User: The target is tRNA 2-thiouridine synthesizing protein C from Desulfarculaceae.

Target sequence: MEGIERVCILVNEPQDSWEGLRSTLGLLVENLWGACFFIDTTIELPAEKSEEEFQENLEMLDDLEGECYTNVKANADRFEFLEYLSLEEMVEKIKTYQIIVPF

Starting minibinder: SSLAAAKLYILALKLLFKIMKKKKDSNPLIRFKKITEEEIKKAVKENYDKYKEIDPDITEEEAIKLAIDIWREYSENIKRHFFR

Predicted starting complex, target first:
Amino acid sequence: MEGIERVCILVNEPQDSWEGLRSTLGLLVENLWGACFFIDTTIELPAEKSEEEFQENLEMLDDLEGECYTNVKANADRFEFLEYLSLEEMVEKIKTYQIIVPF
Amino acid sequence: SSLAAAKLYILALKLLFKIMKKKKDSNPLIRFKKITEEEIKKAVKENYDKYKEIDPDITEEEAIKLAIDIWREYSENIKRHFFR
């Protein structure tokens, strides 16, 4: 990993959950340091995507050493590899990233 | 409090994102850089009640400065990554 660019993706609306996670994986495949933050939102999936698919993508993100966080405890309880952070911890973690991409 | 500060930071980010999503460029990083200070001032003024709900003592000038400071920092980061 080059370690030069730290990019995070912020998901703030339920309908953007799938695309936000997929975009984060895209960053990691391109050898960027990426993280996905689910902030003040529930997670909704498109009709054609399953809970198992979302979980598999979180595991893949973890395997690629990406990070995935939420300040909504229900999200972290629902999925493995999705870490709960308080809002304060979330903001401090976001500040370690140089580029923020909203979804 | 530190919780209030975190809430204000996220509110400012959400306003910046709302402004940039109205831009027509396909590249979200370019749209973010195209935000203007006047757009930020307007958005903060229109949402000042939300700022006061989090911190009753916050002034309009302080809320504007917070959003502008965030926008400038990330705009400079974008510049460094694409023009270095």

Every structure and every shift in binding here comes from prediction, not measurement.

What does Leu3→Phe + His81→Val do to the binder?

Advisor: Computed binding goes down, so the starting design remains the template. In the first helix, Phe3 keeps leucine's contacts with target Leu87 and Glu88. In the fourth, Val81 still rests against target Glu5 and Ile99 but cannot make histidine's hydrogen bond to Glu5. Either change could be responsible.

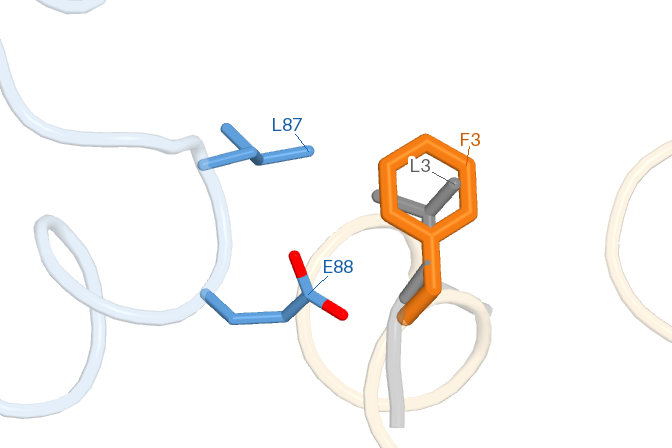
Leu3→Phe beside target Leu87 and Glu88, with the old side chain gray, the new one orange and target residues blue. Dashes in these pictures mark polar contacts in a single prediction; the text follows the consensus of the predictions, so the two can differ.

User: What about Asn77→Thr?

Advisor: It is predicted to be very harmful. Asn77, in the fourth helix, hydrogen-bonds to the backbone of target Gln98. Threonine touches Gln98 without that bond, probably because its hydroxyl has less reach than the amide. Binder His81 also loses contact with target Glu5.

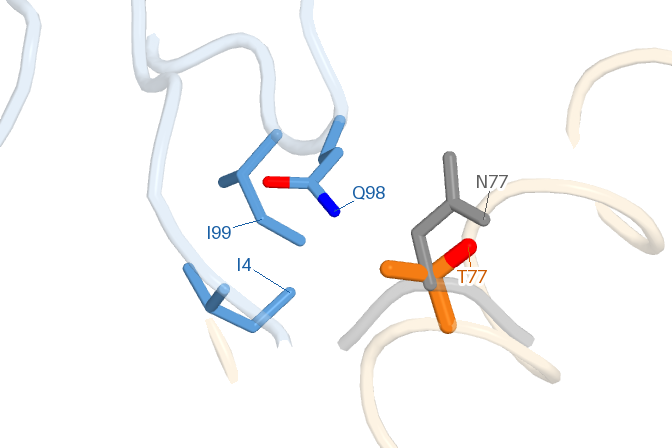
Asn77→Thr with target Ile4, Gln98 and Ile99.

User: And Phe17→Leu + Lys21→Leu + Asn77→Thr?

Advisor: This trial greatly underperforms in silico. In the template, Phe17 sits against target Leu10, Ile100 and Pro102, while Lys21 and Asn77 hydrogen-bond to the target's backbone. The variant cannot be placed reliably, so its contacts are unknown.

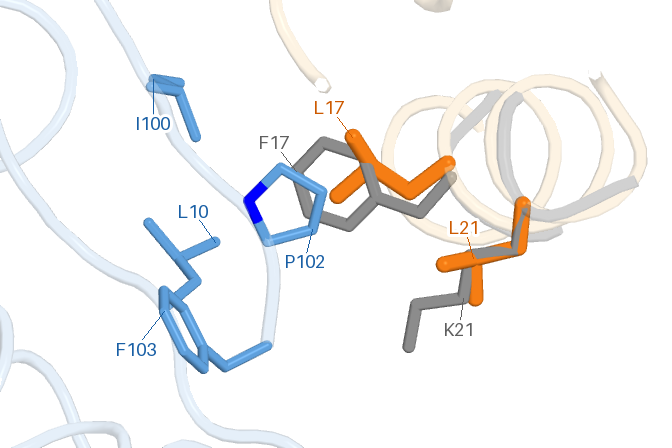
Phe17→Leu + Lys21→Leu overlaid on the template's pose, near target Leu10, Ile100, Pro102 and Phe103.

User: How does Ala6→Thr + Asn77→Phe + His81→Gln fare?

Advisor: Computed binding goes down sharply, with no dependable model of the complex. Threonine may crowd Ala6's place against target Leu87, Glu88 and Val91, and phenylalanine cannot supply Asn77's hydrogen bond, but neither effect is isolated.

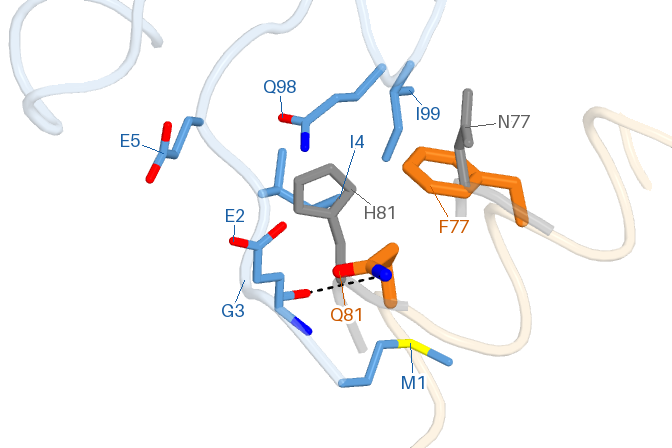
Asn77→Phe + His81→Gln near target Glu5, Gln98 and Ile99.

User: What happens with Lys14→Arg + Phe17→Asp + Pro28→Ile?

Advisor: The set is predicted to be very harmful. Its placement is uncertain, leaving open whether Arg14 keeps the salt bridge to target Asp40 or Ile28 the contact with target Val101. Putting a charged aspartate into Phe17's hydrophobic site is a plausible cost.

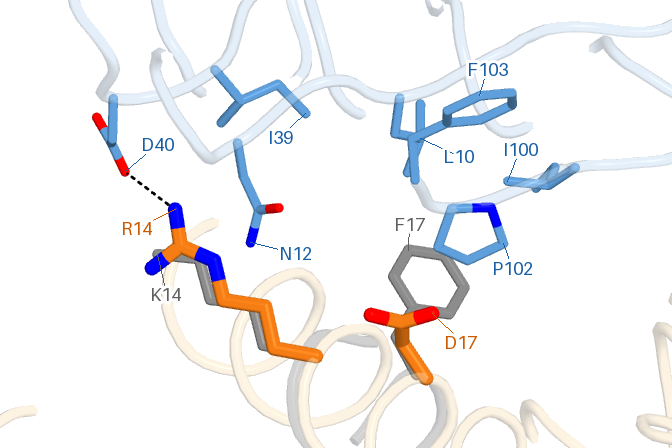
Lys14→Arg + Phe17→Asp with target Leu10, Asp40, Ile100 and Pro102.

User: And Phe17→Val + Lys21→Trp?

Advisor: The pair underperforms in silico by a wide margin. Of phenylalanine's three target partners, Val17 retains only Pro102. Trp21 grazes that proline and loses lysine's contacts with target Phe103. Valine may be too short to cover the patch, although tryptophan could contribute to the drop.

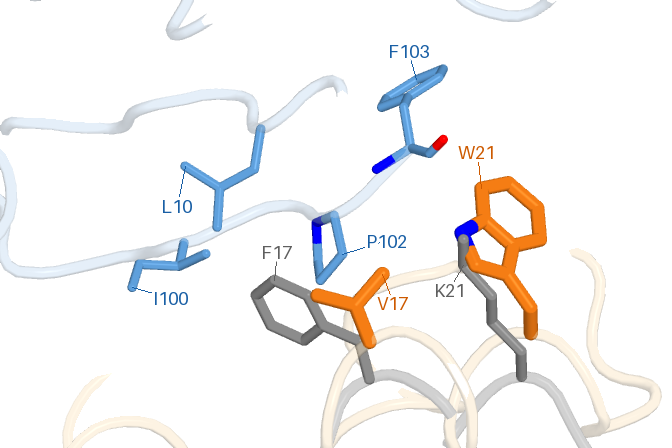
Phe17→Val + Lys21→Trp beside target Leu10, Ile100, Pro102 and Phe103.

User: What comes of Ala6→Arg + Leu13→Ile + Arg84→Trp?

Advisor: Computed binding goes down steeply, and no trustworthy pose emerges. In the template, Leu13 only brushes the target and Arg84 has no lasting contact. Ala6 lies against a target helix, so crowding by arginine is a reasonable suspicion.

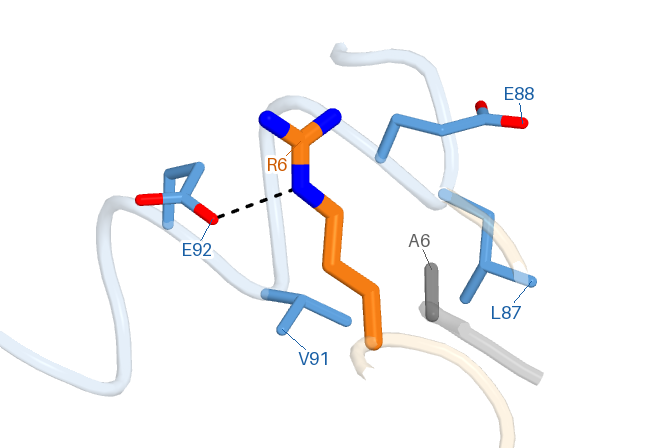
Ala6→Arg with target Leu87, Glu88, Val91 and Glu92.

User: What about Lys21→Ser alone?

Advisor: It is predicted to be harmless, though with no clear gain the template stays. Serine gives up lysine's packing and backbone hydrogen bond at target Phe103, and binder His81 loses its bond to target Glu5. Both bonds therefore seem dispensable here.

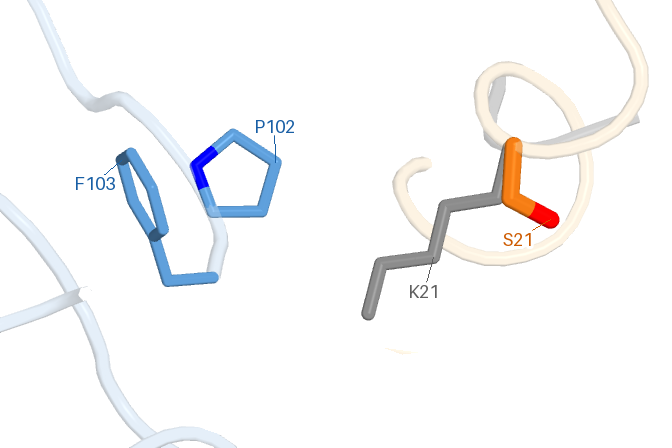
Lys21→Ser near target Pro102 and Phe103.

User: How about Ile10→Leu + Tyr74→Ile + Ile78→Val?

Advisor: This trial heavily underperforms in silico. Leu10 keeps target Ile39 but trades Val91 for Leu87. Ile74 keeps target Ile100 but loses Gln98, and position 78 still only skims target Ile99. Binder Phe17 also loses target Ile100. All three replacements are hydrophobic, which suggests that shape and size matter too.

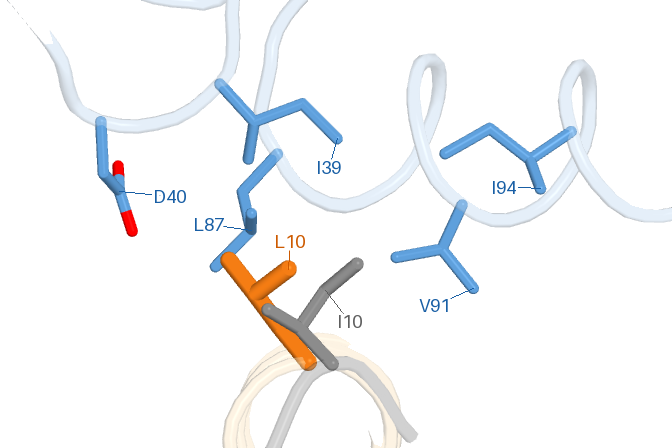
Ile10→Leu among target Ile39, Leu87 and Val91.

User: What does Pro28→Arg + His81→Arg do?

Advisor: Computed binding goes up, and both changes enter the template. Pro28, in the second helix, touches only target Val101, whereas Arg28 also lies against Phe103 and hydrogen-bonds to the Pro102 backbone. A long side chain tipped with hydrogen-bond donors seems to suit the target's C-terminal end. Arg81 keeps target Ile99 and gives up Glu5. Binder Tyr74 and Ile78 gain packing on Ile99 as binder Leu29 loses it. This trial alone cannot divide the credit.

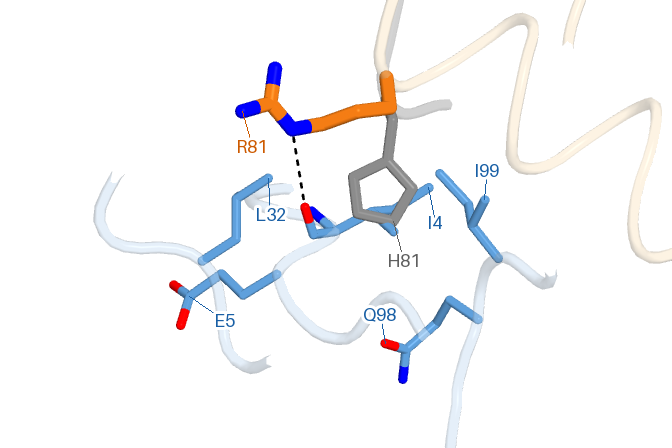
His81→Arg near target Glu5, Gln98 and Ile99.

User: And Arg80→Gln + Arg81→Tyr?

Advisor: Together they are predicted to be very harmful. Position 80 has no stable target partner either way, while Tyr81 leaves target Ile99 for Met1. Binder Lys14, Phe17 and Met20 lose packing on target Asp40, Leu10 and Pro102 respectively, suggesting a disturbance across the interface.

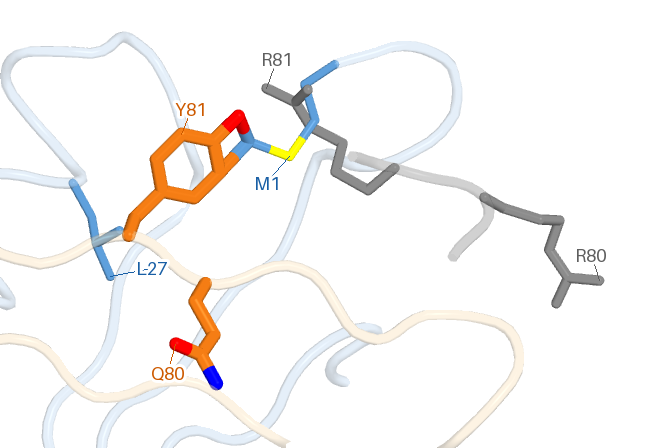
Arg80→Gln + Arg81→Tyr near target Met1 and Leu27, with the template overlaid on the new pose.

User: What about Arg28→Ile?

Advisor: Computed binding goes down a long way. Isoleucine packs against target Val101 and Pro102 but loses Phe103 and the backbone hydrogen bond. Binder Lys21 also loses a salt bridge to target Asp16. Hydrophobic contact alone apparently cannot replace arginine's reach and polar tip.

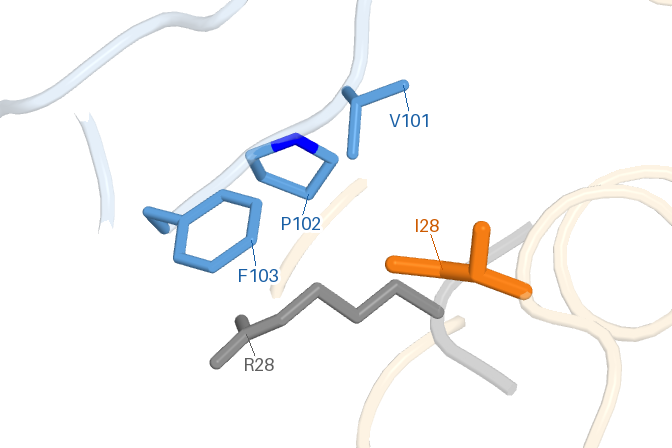
Arg28→Ile beside target Val101, Pro102 and Phe103.

User: And Arg28→Ile + Phe82→Tyr?

Advisor: It underperforms the template in silico, though less severely than Arg28→Ile alone. Ile28 again lacks the hydrogen bond, and Tyr82, like phenylalanine, hardly reaches target Ile99. Tyrosine may offset some of the loss, but the contacts do not show how.

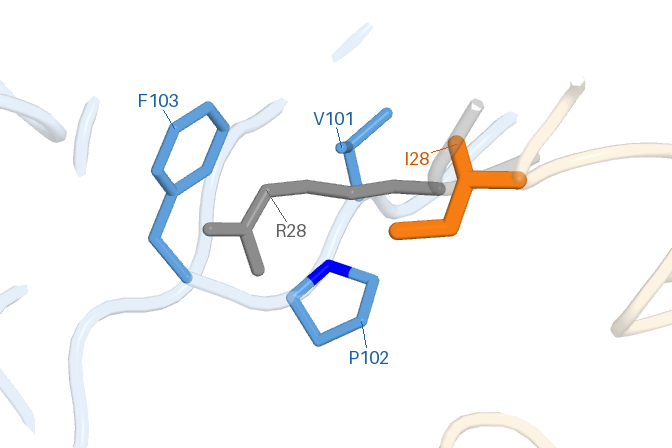
Arg28→Ile in this variant, with target Val101, Pro102 and Phe103.

User: How does Leu13→Ile + Leu29→Tyr do?

Advisor: The pair is predicted to be strongly harmful. Position 13 stays in marginal contact, while Tyr29 loses leucine's packing against target Val101. Binder Lys14 swaps its salt bridge with target Asp40 for a hydrogen bond to Asn12, and binder Phe17 loses target Leu10. Those indirect losses may matter, whichever change causes them.

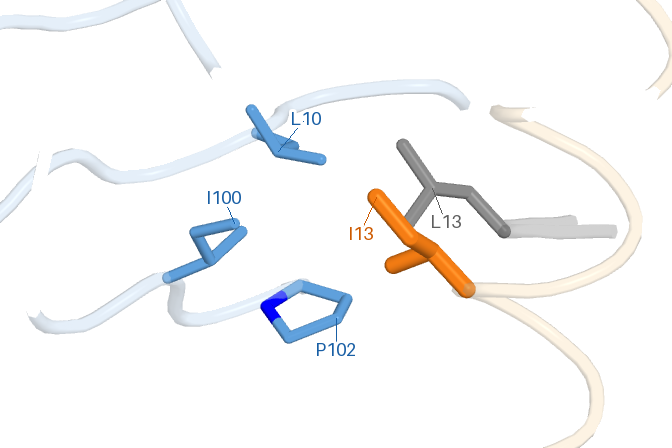
Leu13→Ile near target Leu10, Ile100 and Pro102.

User: What happens with Leu3→Glu + Tyr74→Leu + Arg80→Leu?

Advisor: Computed binding goes down sharply. Glu3 loses target Leu87 and brings a negative charge near target Glu88, where repulsion is likely. Leu74 keeps target Ile100 but loses Gln98 and Ile99, and position 80 remains unengaged. The binder also shifts, and its Arg28 loses the backbone hydrogen bond.

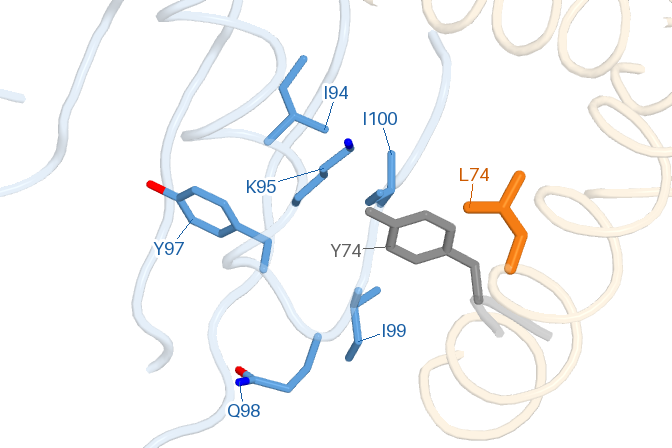
Tyr74→Leu with target Gln98, Ile99 and Ile100.

User: And Ser2→Gly + Phe17→Leu + Arg28→Val?

Advisor: This trial greatly underperforms in silico. Position 2 only grazes target Glu88 either way, Leu17 loses target Ile100, and Val28 retains only target Val101. Given the Arg28→Ile result, removing arginine could explain much of the drop.

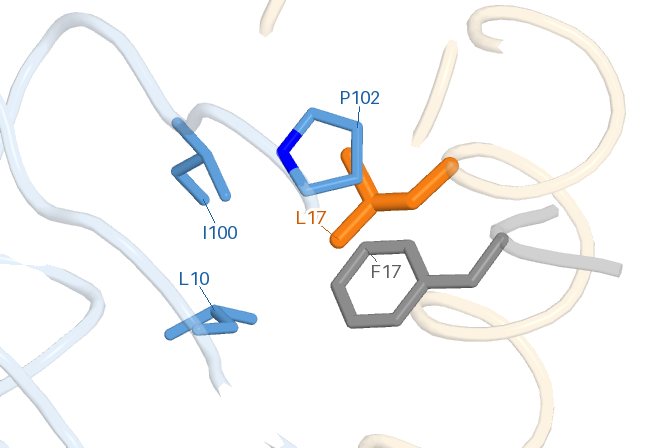
Phe17→Leu beside target Leu10, Ile100 and Pro102.

User: What about Phe17→Met?

Advisor: It is predicted to be helpful and joins the template. Methionine keeps target Leu10 and Pro102 while exchanging Ile100 for Asn12. Its flexible, unbranched chain may fit this mostly hydrophobic patch better than a rigid ring. Neither aromaticity nor contact with Ile100 appears essential at this position.

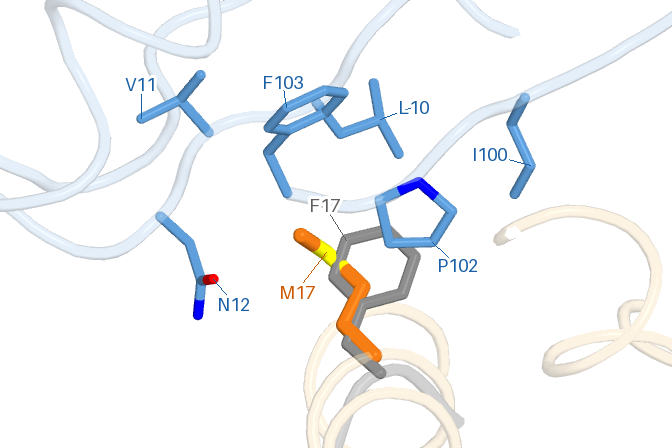
Phe17→Met among target Leu10, Asn12, Ile100 and Pro102.

User: And Asp25→Gly + Ala67→Val + Lys79→Glu?

Advisor: The variant outperforms the template in silico, so all three changes are kept. Position 25 is in a loop, 67 and 79 are in the fourth helix, and none steadily touches the target before or after. Binder Leu13 and Phe82 gain packing on target Ile94 and Ile99 respectively, while binder Leu3 loses target Leu87. The binder's fold may adjust subtly, but the contacts do not establish the cause.

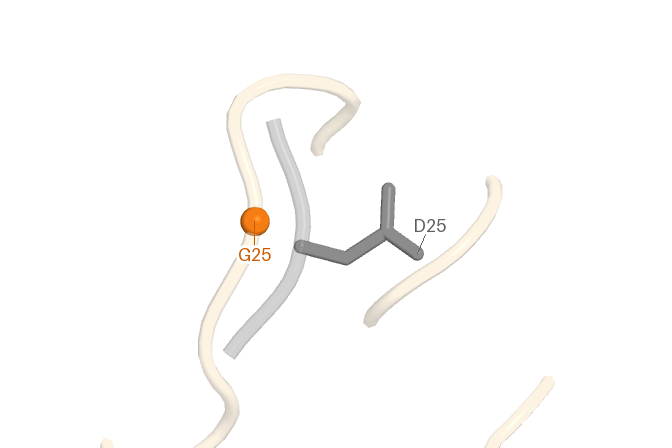
Asp25→Gly, with no target residue close enough to draw.

User: Which design comes out best overall?

Advisor: The current template, whose predicted binding is far better than the starting design's. It carries Phe17→Met + Asp25→Gly + Pro28→Arg + Ala67→Val + Lys79→Glu + His81→Arg.

Its sequence: SSLAAAKLYILALKLLMKIMKKKKGSNRLIRFKKITEEEIKKAVKENYDKYKEIDPDITEEEAIKLVIDIWREYSENIERRFFR

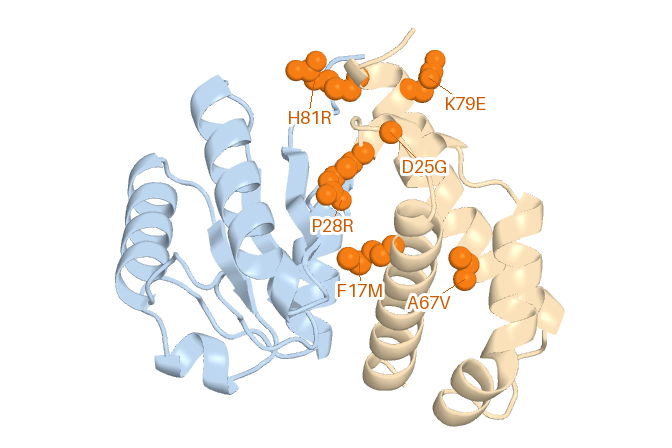
The final complex, with the target pale blue, the binder pale orange and side chains that differ from the start as orange spheres.

User: What does this target want from a binder?

Advisor: The predictions favor closely fitted hydrophobic packing with a few polar anchors. The clearest evidence, from single changes, supports binder Met17 against target Leu10, Asn12 and Pro102, and binder Arg28 and Asn77 hydrogen-bonding to the target backbone at Pro102 and Gln98 respectively.

Combined changes more tentatively favor a small Ala6 and a branched Ile10 against target Val91, a positive Lys14 paired with target Asp40, and a broad Tyr74 ring over target Gln98 and Ile100. Binder position 21 tolerates serine in the starting design, and positions away from the interface can also improve computed binding.

The predictions argue against replacing binder Arg28 or Asn77 with side chains that lose those backbone bonds. Less firmly, they discourage bulk at binder position 6, short or charged residues at 17, and a negative charge beside target Glu88.